# Substitution analysis of an antibody Fv against an EthD domain-containing protein

The target is an EthD domain-containing protein from *Coleophoma*, and the binder is an antibody Fv made of a VH and a VL domain. Residues are numbered sequentially along each chain, not by an antibody scheme.

Target sequence: MPATVTLIYPLPTDTNAKPFDFTYYAEKHMPMVYEYWSSVGMTGYKVTKLEADSGYSTLCTLEWESAAAFRTAHSNQDVSTKIFGDIPNFSTVSPGIFVVGEVVASK

Starting binder, VH and VL: VH: QVQLVQSGGEVKKPGASVKVSCKASGYTLLSSAISWVRQAPGQGLEWMGWIFMSVEVANYEQKFQGRVTMTTDTSTGTAYMELRSLTSDDTAVYYCAREIQYDPSSDSSPDTYVWGQGTTVTVSS VL: DIQLTQSPDSLAVSLGERATINCKSSQSLFVERRELNYLAWYQQKPGQPPKLLIYWASNRLSGVPDRFSGSGSGTDFTLTISSLQAEDVAVYYCQQYLGYRSTFGGGTKVDIK

This is the structural model for those sequences.
Amino acid sequence: MPATVTLIYPLPTDTNAKPFDFTYYAEKHMPMVYEYWSSVGMTGYKVTKLEADSGYSTLCTLEWESAAAFRTAHSNQDVSTKIFGDIPNFSTVSPGIFVVGEVVASK
Amino acid sequence: QVQLVQSGGEVKKPGASVKVSCKASGYTLLSSAISWVRQAPGQGLEWMGWIFMSVEVANYEQKFQGRVTMTTDTSTGTAYMELRSLTSDDTAVYYCAREIQYDPSSDSSPDTYVWGQGTTVTVSS
Amino acid sequence: DIQLTQSPDSLAVSLGERATINCKSSQSLFVERRELNYLAWYQQKPGQPPKLLIYWASNRLSGVPDRFSGSGSGTDFTLTISSLQAEDVAVYYCQQYLGYRSTFGGGTKVDIK
């Protein structure tokens, strides 16, 4: 069953916090993620800048062949360390939502 | 207001496994990560790994990879750490903790960055 | 992985005097794009779990006494207790949280001379 990994970053509550760095994320981070994971079951991704009044800055969806493929890919600790260790380069906050789900319908 | 309450101490024989629980209370966000840290008698803190609660993906310290499994039960807000193939070198206090990884926007309240009370695991023949 | 080396291993200081603890990282903990150092300091008293004192190298957690201060950047960090009190007898640890795999320093025991 195809799966989606969903990450949603909230807006920081600290007025001094730097905003989510979409340029770095789109041009550096996500290409690195795709380079590591495209050969092990990641089939695509989308990065969406959310409207400010939603309370969230960023939605990232990762498309996977299956939830098992994602969990196996993540179990490569050297790769996961590089991917998730990169968060400080684009976000002051951790994801508020980080979940895996099966795709039950698409068009 | 955040508390991490761990299961009671255990005495184990070499070769056995131990599973320590860590229940979060006052913790309404299951997107948080829980770290596991151990401390052998008279020794320093040794980071073992961490797990995201809601997605149940973990990152382990190299030395424990293959021997440790971290899991969660989101319905009860509980994290688990299982350590297998115990030796006397595994005698330690095992802590669960909410560390400040990836979440610098958290408030600076002492109540946010709490550690569990610790679980003593004794491995003896 | 990022290694942290604390010095000294132990330190004896008279009441009211300054205690200085050093932590050296094998890699820079400074992230230019965020302008932050990902270094924390913990206090652990006998029989208790560790408590967070300082995050981002120099930010004191609410409720931590003013005599505790953190300084440094990049690879070299310092925890200073400006006027040691009896309740400050503890072991102090630095922690890096820049990488996905966190690490702790070896600890520094602080006693009253």
């Amino acid at each position: 069953m195809p799966a989606t990994v969903t990450l949603i970053y909230p807006l920081p509550t600290d007025t001094n916090a730097k905003p989510f760095d979409f340029t770095y994320y789109a041009e550096k981070h996500m290409p690195m993620v795709y380079e590591y994971w495209s050969s092990v079951g990641m089939t695509g991704y989308k990065v969406t800048k959310l409207e400010a009044d939603s309370g969230y800055s960023t939605l990232c969806t990762l498309e996977w062949e299956s939830a098992a493929a994602f969990r196996t890919a993540h179990s490569n600790q050297d790769v996961s360390t590089k991917i998730f260790g990169d968060i400080p380069n684009f976000s002051t906050v951790s994801p508020g939502i980080f979940v895996v789900g099966e795709v039950v319908a698409s068009k | 207001q955040v508390q991490l309450v761990q299961s009671g101490g255990e005495v184990k024989k070499p070769g056995a496994s131990v599973k320590v629980s860590c229940k979060a209370s006052g913790y309404t966000l299951l997107s948080s990560a829980i770290s596991w840290v151990r401390q052998a008698p008279g020794q320093g803190l040794e980071w073992m790994g961490w797990i995201f609660m809601s997605v149940e993906v973990a990152n382990y310290e190299q030395k424990f990879q293959g021997r440790v499994t971290m899991t969660t039960d989101t319905s009860t807000g509980t994290a688990y750490m299982e350590l297998r193939s115990l030796t006397s070198d595994d005698t330690a206090v095992y802590y669960c903790a909410r560390e400040i990884q990836y979440d610098p926007s958290s408030d600076s309240s002492p109540d946010t960055y709490v550690w569990g009370q610790g679980t003593t695991v004794t491995v003896s023949s | 992985d990022i290694q942290l080396t604390q010095s000294p291993d132990s330190l004896a200081v008279s009441l009211g005097e300054r205690a200085t603890i050093n932590c050296k990282s094998s890699q820079s903990l400074f992230v230019e794009r965020r302008e932050l150092n990902y270094l924390a300091w913990y206090q652990q008293k006998p029989g208790q779990p560790p408590k967070l004192l300082i995050y981002w190298a120099s930010n004191r957690l609410s409720g931590v006494p003013d005599r505790f201060s953190g300084s440094g950047s990049g690879t070299d960090f310092t925890l200073t207790i400006s006027s040691l009190q009896a309740e400050d007898v503890a072991v102090y640890y630095c922690q890096q949280y820049l990488g996905y795999r966190s690490t702790f320093g070896g600890g520094t025991k602080v006693d009253i001379k």

Every structure, and every gain, loss or absence of change in binding described here, is computed, not measured.

The site combines helical residues between Phe70 and Phe90, the strand around Phe98, and loops that carry Lys18 and Asp21. In the starting model, the CDR-H2 of VH lies over Phe98, His74, Gln77 and Thr81, while Tyr102 in CDR-H3 reaches Phe84, Ile87 and Pro88. In the CDR-L1 of VL, Arg33 pairs with Asp21 and Glu35 with Lys18. Each mutant below is compared with the parent sequence, the best design up to that point.

## 1. VL R34H + Y100F

If VL R34H + Y100F is introduced into the parent sequence, binding to the target is predicted to weaken. In the parent, Arg34 (CDR-L1) hydrogen-bonds to the backbone of Lys18 and packs against Lys18, Pro88, Phe90 and Ser91; Tyr100 (CDR-L3) packs against Thr81. The mutant has no reliable modelled placement, so its new contacts are unknown. Histidine is shorter than arginine and may not span the same surface. The parent sequence is retained.

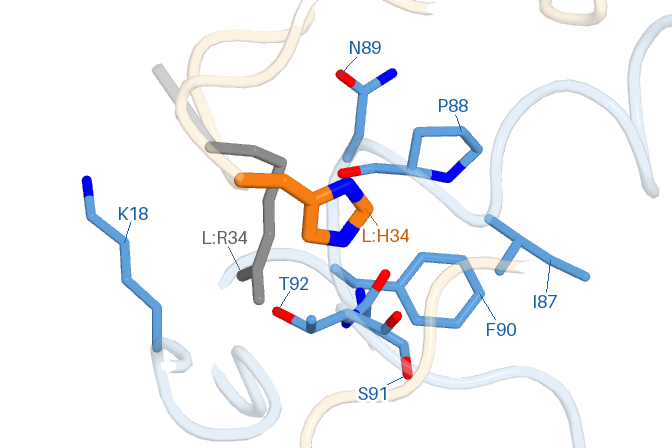
VL R34H near target residues Lys18, Pro88, Phe90 and Ser91, laid onto the earlier pose, with the old side chain gray, the new one orange and the target blue. These views use one predicted model apiece and draw its polar contacts as dashes; the discussion ignores those that don't recur across predictions.

## 2. VH N59V + VL E35F

Following VH N59V + VL E35F, the binder is predicted to bind the target about as strongly as before. Asn59 (CDR-H2) hydrogen-bonds to Thr81 in the parent, whereas Val59 only grazes Gln77. Glu35 (CDR-L1) forms a salt bridge with Lys18, which the uncharged Phe35 cannot replace. Neither polar contact therefore appears indispensable in this background, although offsetting effects cannot be excluded. The parent sequence stays in place.

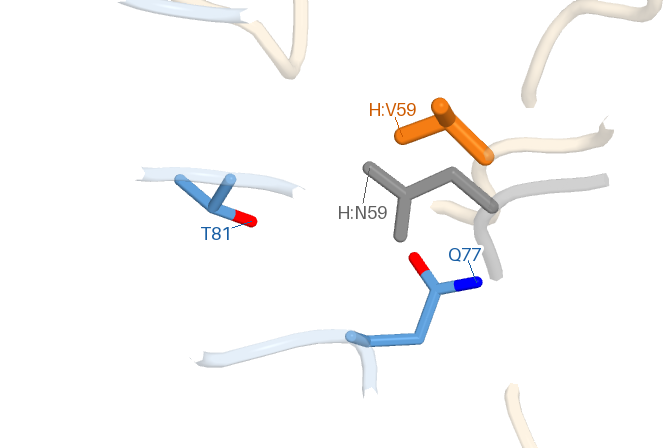
VH N59V beside target residues Gln77 and Thr81.

## 3. VH Y102R + VL R33K

For VH Y102R + VL R33K, the predicted change in binding is a decrease. The parent's Tyr102 (CDR-H3) hydrogen-bonds to the backbone of Phe84 and packs against Ile87, Pro88 and Ser94. Arg33 (CDR-L1) forms a salt bridge with Asp21 and packs on Tyr24. The mutant's own contacts cannot be read from the model. As lysine preserves the positive charge at 33, a likelier problem is the charged arginine replacing an aromatic ring beside Ile87 and Pro88, but the pair is not separated. The parent sequence is unchanged.

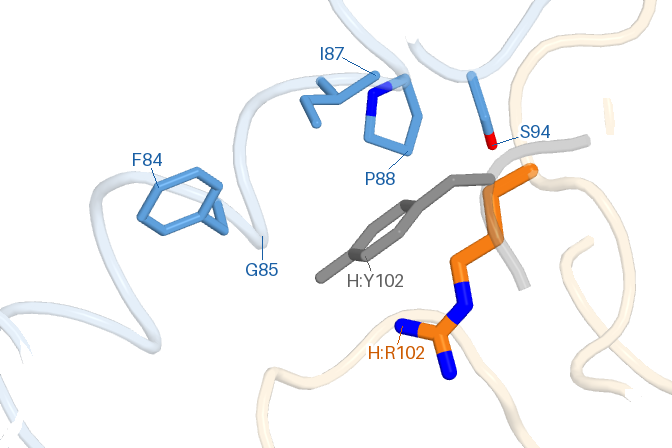
VH Y102R near target residues Phe84, Ile87, Pro88 and Ser94, laid onto the earlier pose.

## 4. VL Y38S + Y100R

Modelled in complex with the target, the VL Y38S + Y100R mutant carries an affinity-reducing change. Tyr38 (CDR-L1) packs on Pro88 in the parent and Tyr100 on Thr81; no dependable arrangement is obtained for Ser38 or Arg100. Both substitutions remove an aromatic ring, which may cost packing, but their separate shares are unknown. The parent sequence carries on.

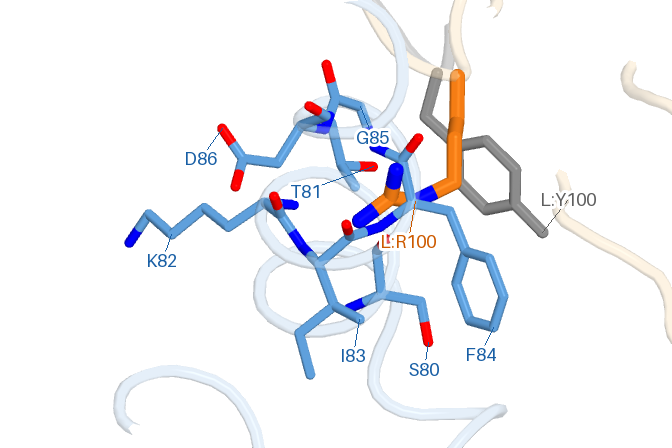
VL Y100R near target residues Ser80, Thr81 and Phe84, laid onto the earlier pose.

## 5. VH F52Y + D107N

In terms of binding the target, VH F52Y + D107N presumably makes the binder far superior to the parent sequence. Neither Phe52 (CDR-H2) nor Asp107 (CDR-H3) has a steady target contact beforehand. Tyr52 now packs on Phe98, and Asn107 lightly approaches Thr13 and Asp14. Elsewhere, VL Arg33 gains packing on Asn89, Arg34 a hydrogen bond to the backbone of Pro88, and Tyr100 packing on His74, while the backbone bond from VH Ala58 to Gln77 is lost. Losing a negative charge near Asp14 may help, but the two effects are not isolated. Both substitutions enter the new parent sequence.

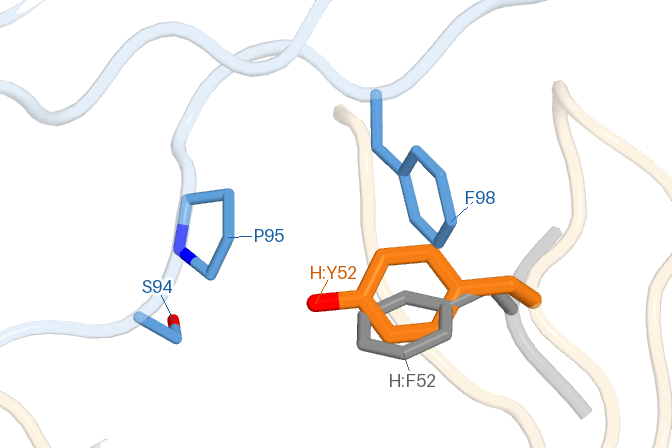
VH F52Y beside target residues Ser94, Pro95 and Phe98.

## 6. VH N59Q + VL Y100H

VH N59Q + VL Y100H is made in the new parent, and the predicted outcome for binding is a decline. Asn59 now hydrogen-bonds to Gln77 and Thr81; Gln59 turns to His74 and Ser80 instead. Tyr100 hydrogen-bonds to His74 and packs on His74, Ser80, Thr81 and Phe84, of which His100 keeps only Phe84. The smaller histidine ring plausibly covers less of this surface. Neither substitution is carried forward.

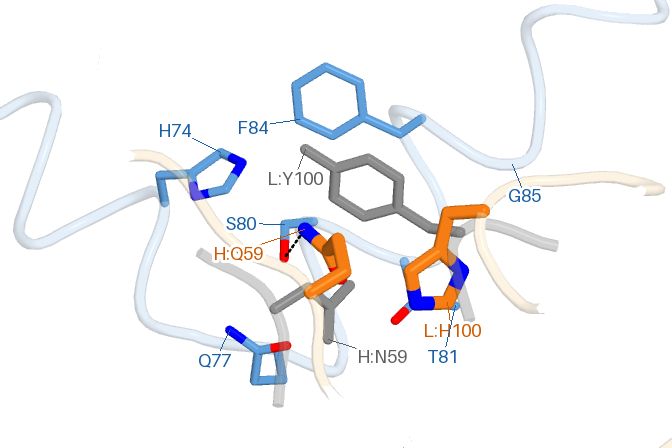
VH N59Q and VL Y100H among target residues His74, Gln77, Ser80, Thr81 and Phe84.

## 7. VL Y38K + Y100L

If VL Y38K + Y100L is introduced, binding to the target is predicted to weaken greatly. Tyr38 loses its packing on Pro88, as Lys38 makes only slight contact with Thr92. Leu100 still packs on Thr81 and Phe84 but gives up the hydrogen bond to His74, which a nonpolar side chain cannot form. VH Asn59 also loses its bonds to Gln77 and Thr81. New contacts, including VH Tyr102 on Gly96, do not appear to compensate. The parent sequence remains.

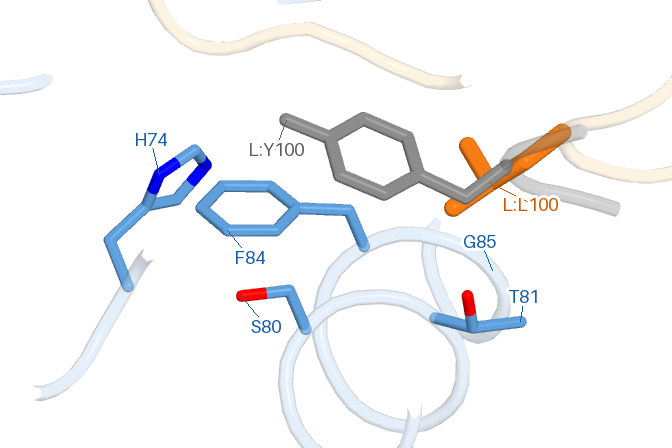
VL Y100L near target residues His74, Ser80, Thr81 and Phe84.

## 8. VH S106P + VL Y100R

Following VH S106P + VL Y100R, the binder is predicted to bind the target much more weakly. Ser106 (CDR-H3) lies only at the edge of contact with Thr13 and Asp14, whereas Tyr100 holds its hydrogen bond to His74 and broad packing. The mutant's placement is too uncertain to interpret. Replacing the aromatic ring with a charged chain is a plausible cause, though proline may also alter the loop. The parent sequence is kept.

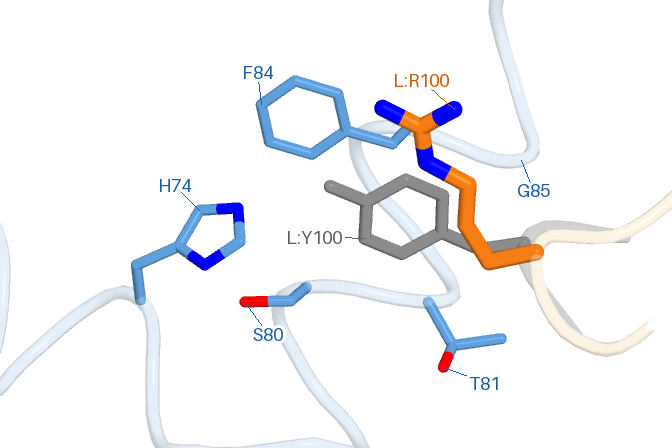
VL Y100R near target residues His74, Ser80, Thr81 and Phe84.

## 9. VH N59K + VL R101S

For VH N59K + VL R101S, the predicted change in binding is a large decrease. Lys59 merely brushes Thr81, without the bonds that Asn59 makes to Gln77 and Thr81. Arg101 (CDR-L3) has slight contact with Gln77 and Thr81, and Ser101 has none that persists. VL Arg33 also loses its packing on Asn89. The long, charged lysine may fit poorly where a small polar side chain sits, but the short serine may contribute as well. The parent sequence is unaltered.

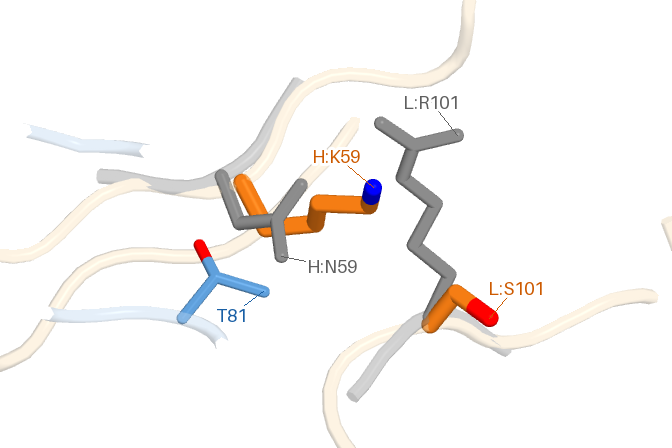
VH N59K and VL R101S near target residue Thr81, with the old binder laid onto the new pose.

## 10. VL R33L + Y100G

Modelled in complex with the target, the VL R33L + Y100G mutant carries a strongly affinity-reducing change. Arg33 forms a salt bridge with Asp21 and packs on Tyr24 and Asn89; Tyr100 covers His74, Ser80, Thr81 and Phe84. No trustworthy mutant pose is available. Leucine cannot pair with Asp21 and glycine has no side chain to pack, so both losses may matter. The parent sequence holds.

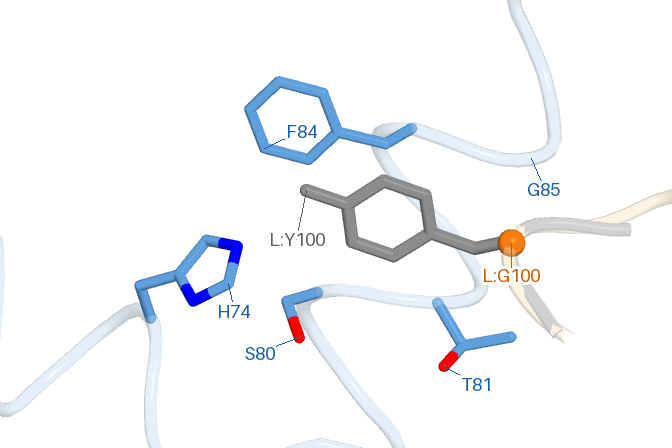
VL Y100G near target residues His74, Ser80, Thr81 and Phe84, laid onto the earlier pose.

## 11. VH Y102F + VL R101K

In terms of binding the target, VH Y102F + VL R101K presumably makes the binder superior to the parent sequence. Tyr102 packs on Ile87 and Ser94, while Phe102 touches only Ser94, and lightly. Lys101 keeps the positive charge and a slight contact with Thr81. VH Ser105 gains a backbone hydrogen bond to Thr13, but the direct contacts do not clearly explain the gain. Both substitutions are carried forward.

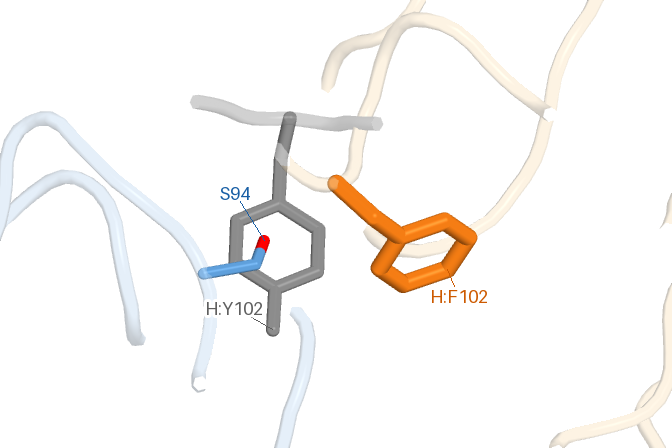
VH Y102F near target residue Ser94, with the old binder laid onto the new pose.

## 12. VH L30Y + VL Y100I

VH L30Y + VL Y100I is made in the updated parent, and the predicted outcome for binding is a large decline. Leu30 (CDR-H1) has no steady contact, and Tyr30 just reaches Val99. Ile100 still packs on Thr81 and Phe84 but loses Ser80 and the hydrogen bond to His74. VH Ser31 also leaves Ile97. Isoleucine lacks both the ring and the hydroxyl of tyrosine, a probable handicap. The parent sequence is retained.

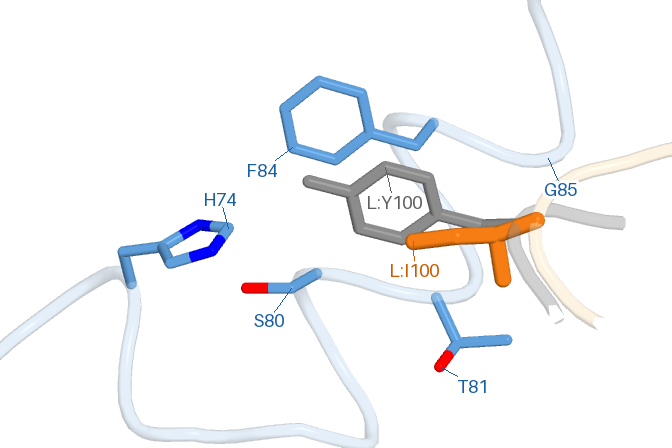
VL Y100I near target residues His74, Ser80, Thr81 and Phe84.

## 13. VH N107S + VL L98W

If VH N107S + VL L98W is introduced, binding to the target is predicted to weaken greatly. Trp98 (CDR-L3) keeps the packing of Leu98 on Pro88 and adds Asn89, while Ser107 only skims Thr13. However, the binder shifts on the target, and VH Ser31, Val55 and Val57 lose packing on Ile97, Val100 and Phe70 respectively. The bulk of tryptophan may force this shift. The parent sequence stands.

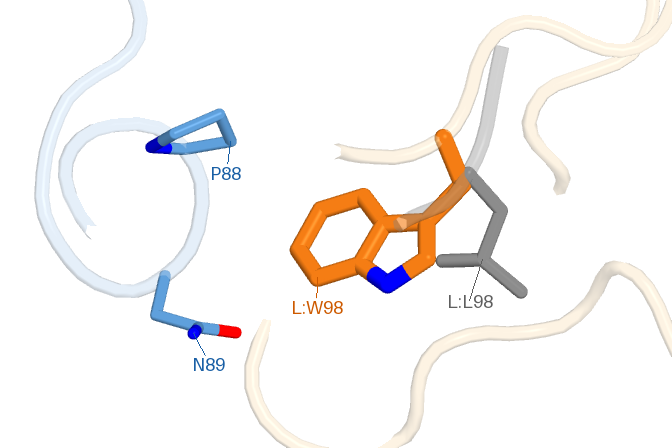
VL L98W beside target residues Pro88 and Asn89, with the old binder laid onto the new pose.

## 14. VH E99D + S108P

Following VH E99D + S108P, the binder is predicted to bind the target more strongly. Neither CDR-H3 position has a steady target contact before or after. The changes lie elsewhere: VH Ser31 packs on Gly96, Asp103 forms a backbone-to-backbone hydrogen bond with Ser94, and Ser106 hydrogen-bonds to the backbone of Asp14, while VL Leu98 leaves Pro88. An indirect effect on the loop is possible but unproven. Both substitutions are carried forward.

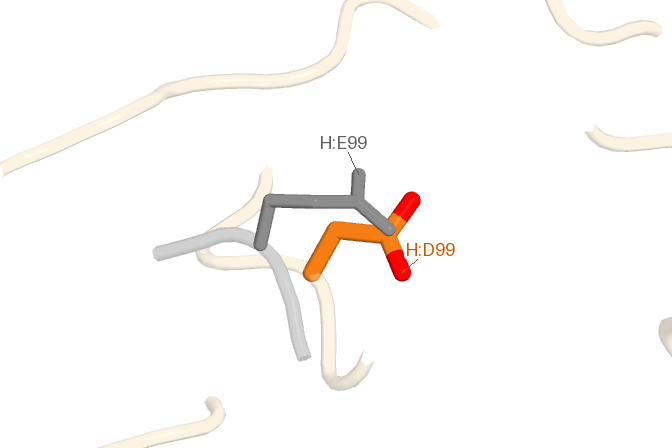
VH E99D, with no target residue close enough to be drawn.

## The best design

The mutant from the last comparison is the best overall, and its binding is predicted to be far stronger than that of the starting binder. It carries VH F52Y, E99D, Y102F, D107N and S108P, and VL R101K.

Final binder, VH and VL: VH: QVQLVQSGGEVKKPGASVKVSCKASGYTLLSSAISWVRQAPGQGLEWMGWIYMSVEVANYEQKFQGRVTMTTDTSTGTAYMELRSLTSDDTAVYYCARDIQFDPSSNPSPDTYVWGQGTTVTVSS VL: DIQLTQSPDSLAVSLGERATINCKSSQSLFVERRELNYLAWYQQKPGQPPKLLIYWASNRLSGVPDRFSGSGSGTDFTLTISSLQAEDVAVYYCQQYLGYKSTFGGGTKVDIK

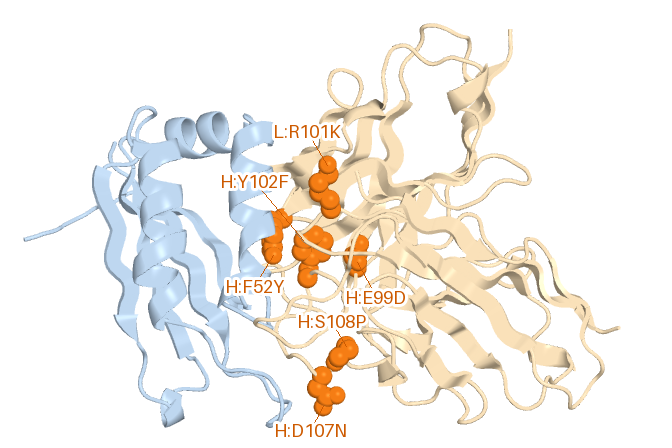
The whole final complex, with the target pale blue, the binder pale orange and the side chains that differ from the start shown as orange spheres.

## What this target favours in a binder

The predictions favour a tyrosine at VL 100, against His74, Ser80, Thr81 and Phe84. Phenylalanine, histidine, leucine, isoleucine, arginine and glycine all accompany losses there, though always alongside a second substitution. They also favour an arginine at VL 33 to pair with Asp21, one at VL 34 to reach the loop around Lys18 and the surface from Pro88 to Thr92, and an aromatic ring at VL 38 against Pro88, with the same reservation.

In VH, tyrosine at 52 suits the surface around Phe98, and Val55 and Val57 extend this nonpolar contact. Position 59 accepts asparagine and, in the starting background, valine; glutamine and lysine coincide with losses. Position 102 accommodates phenylalanine, whereas arginine is best avoided. At VL 101, lysine is compatible with improvement and serine is doubtful. Ser105 and Ser106 anchor CDR-H3 near Thr13 and Asp14, so proline at 106 looks risky. Bulk at VL 98 is also suspect, as is any change that displaces CDR-H2 from Phe70, Phe98 and Val100.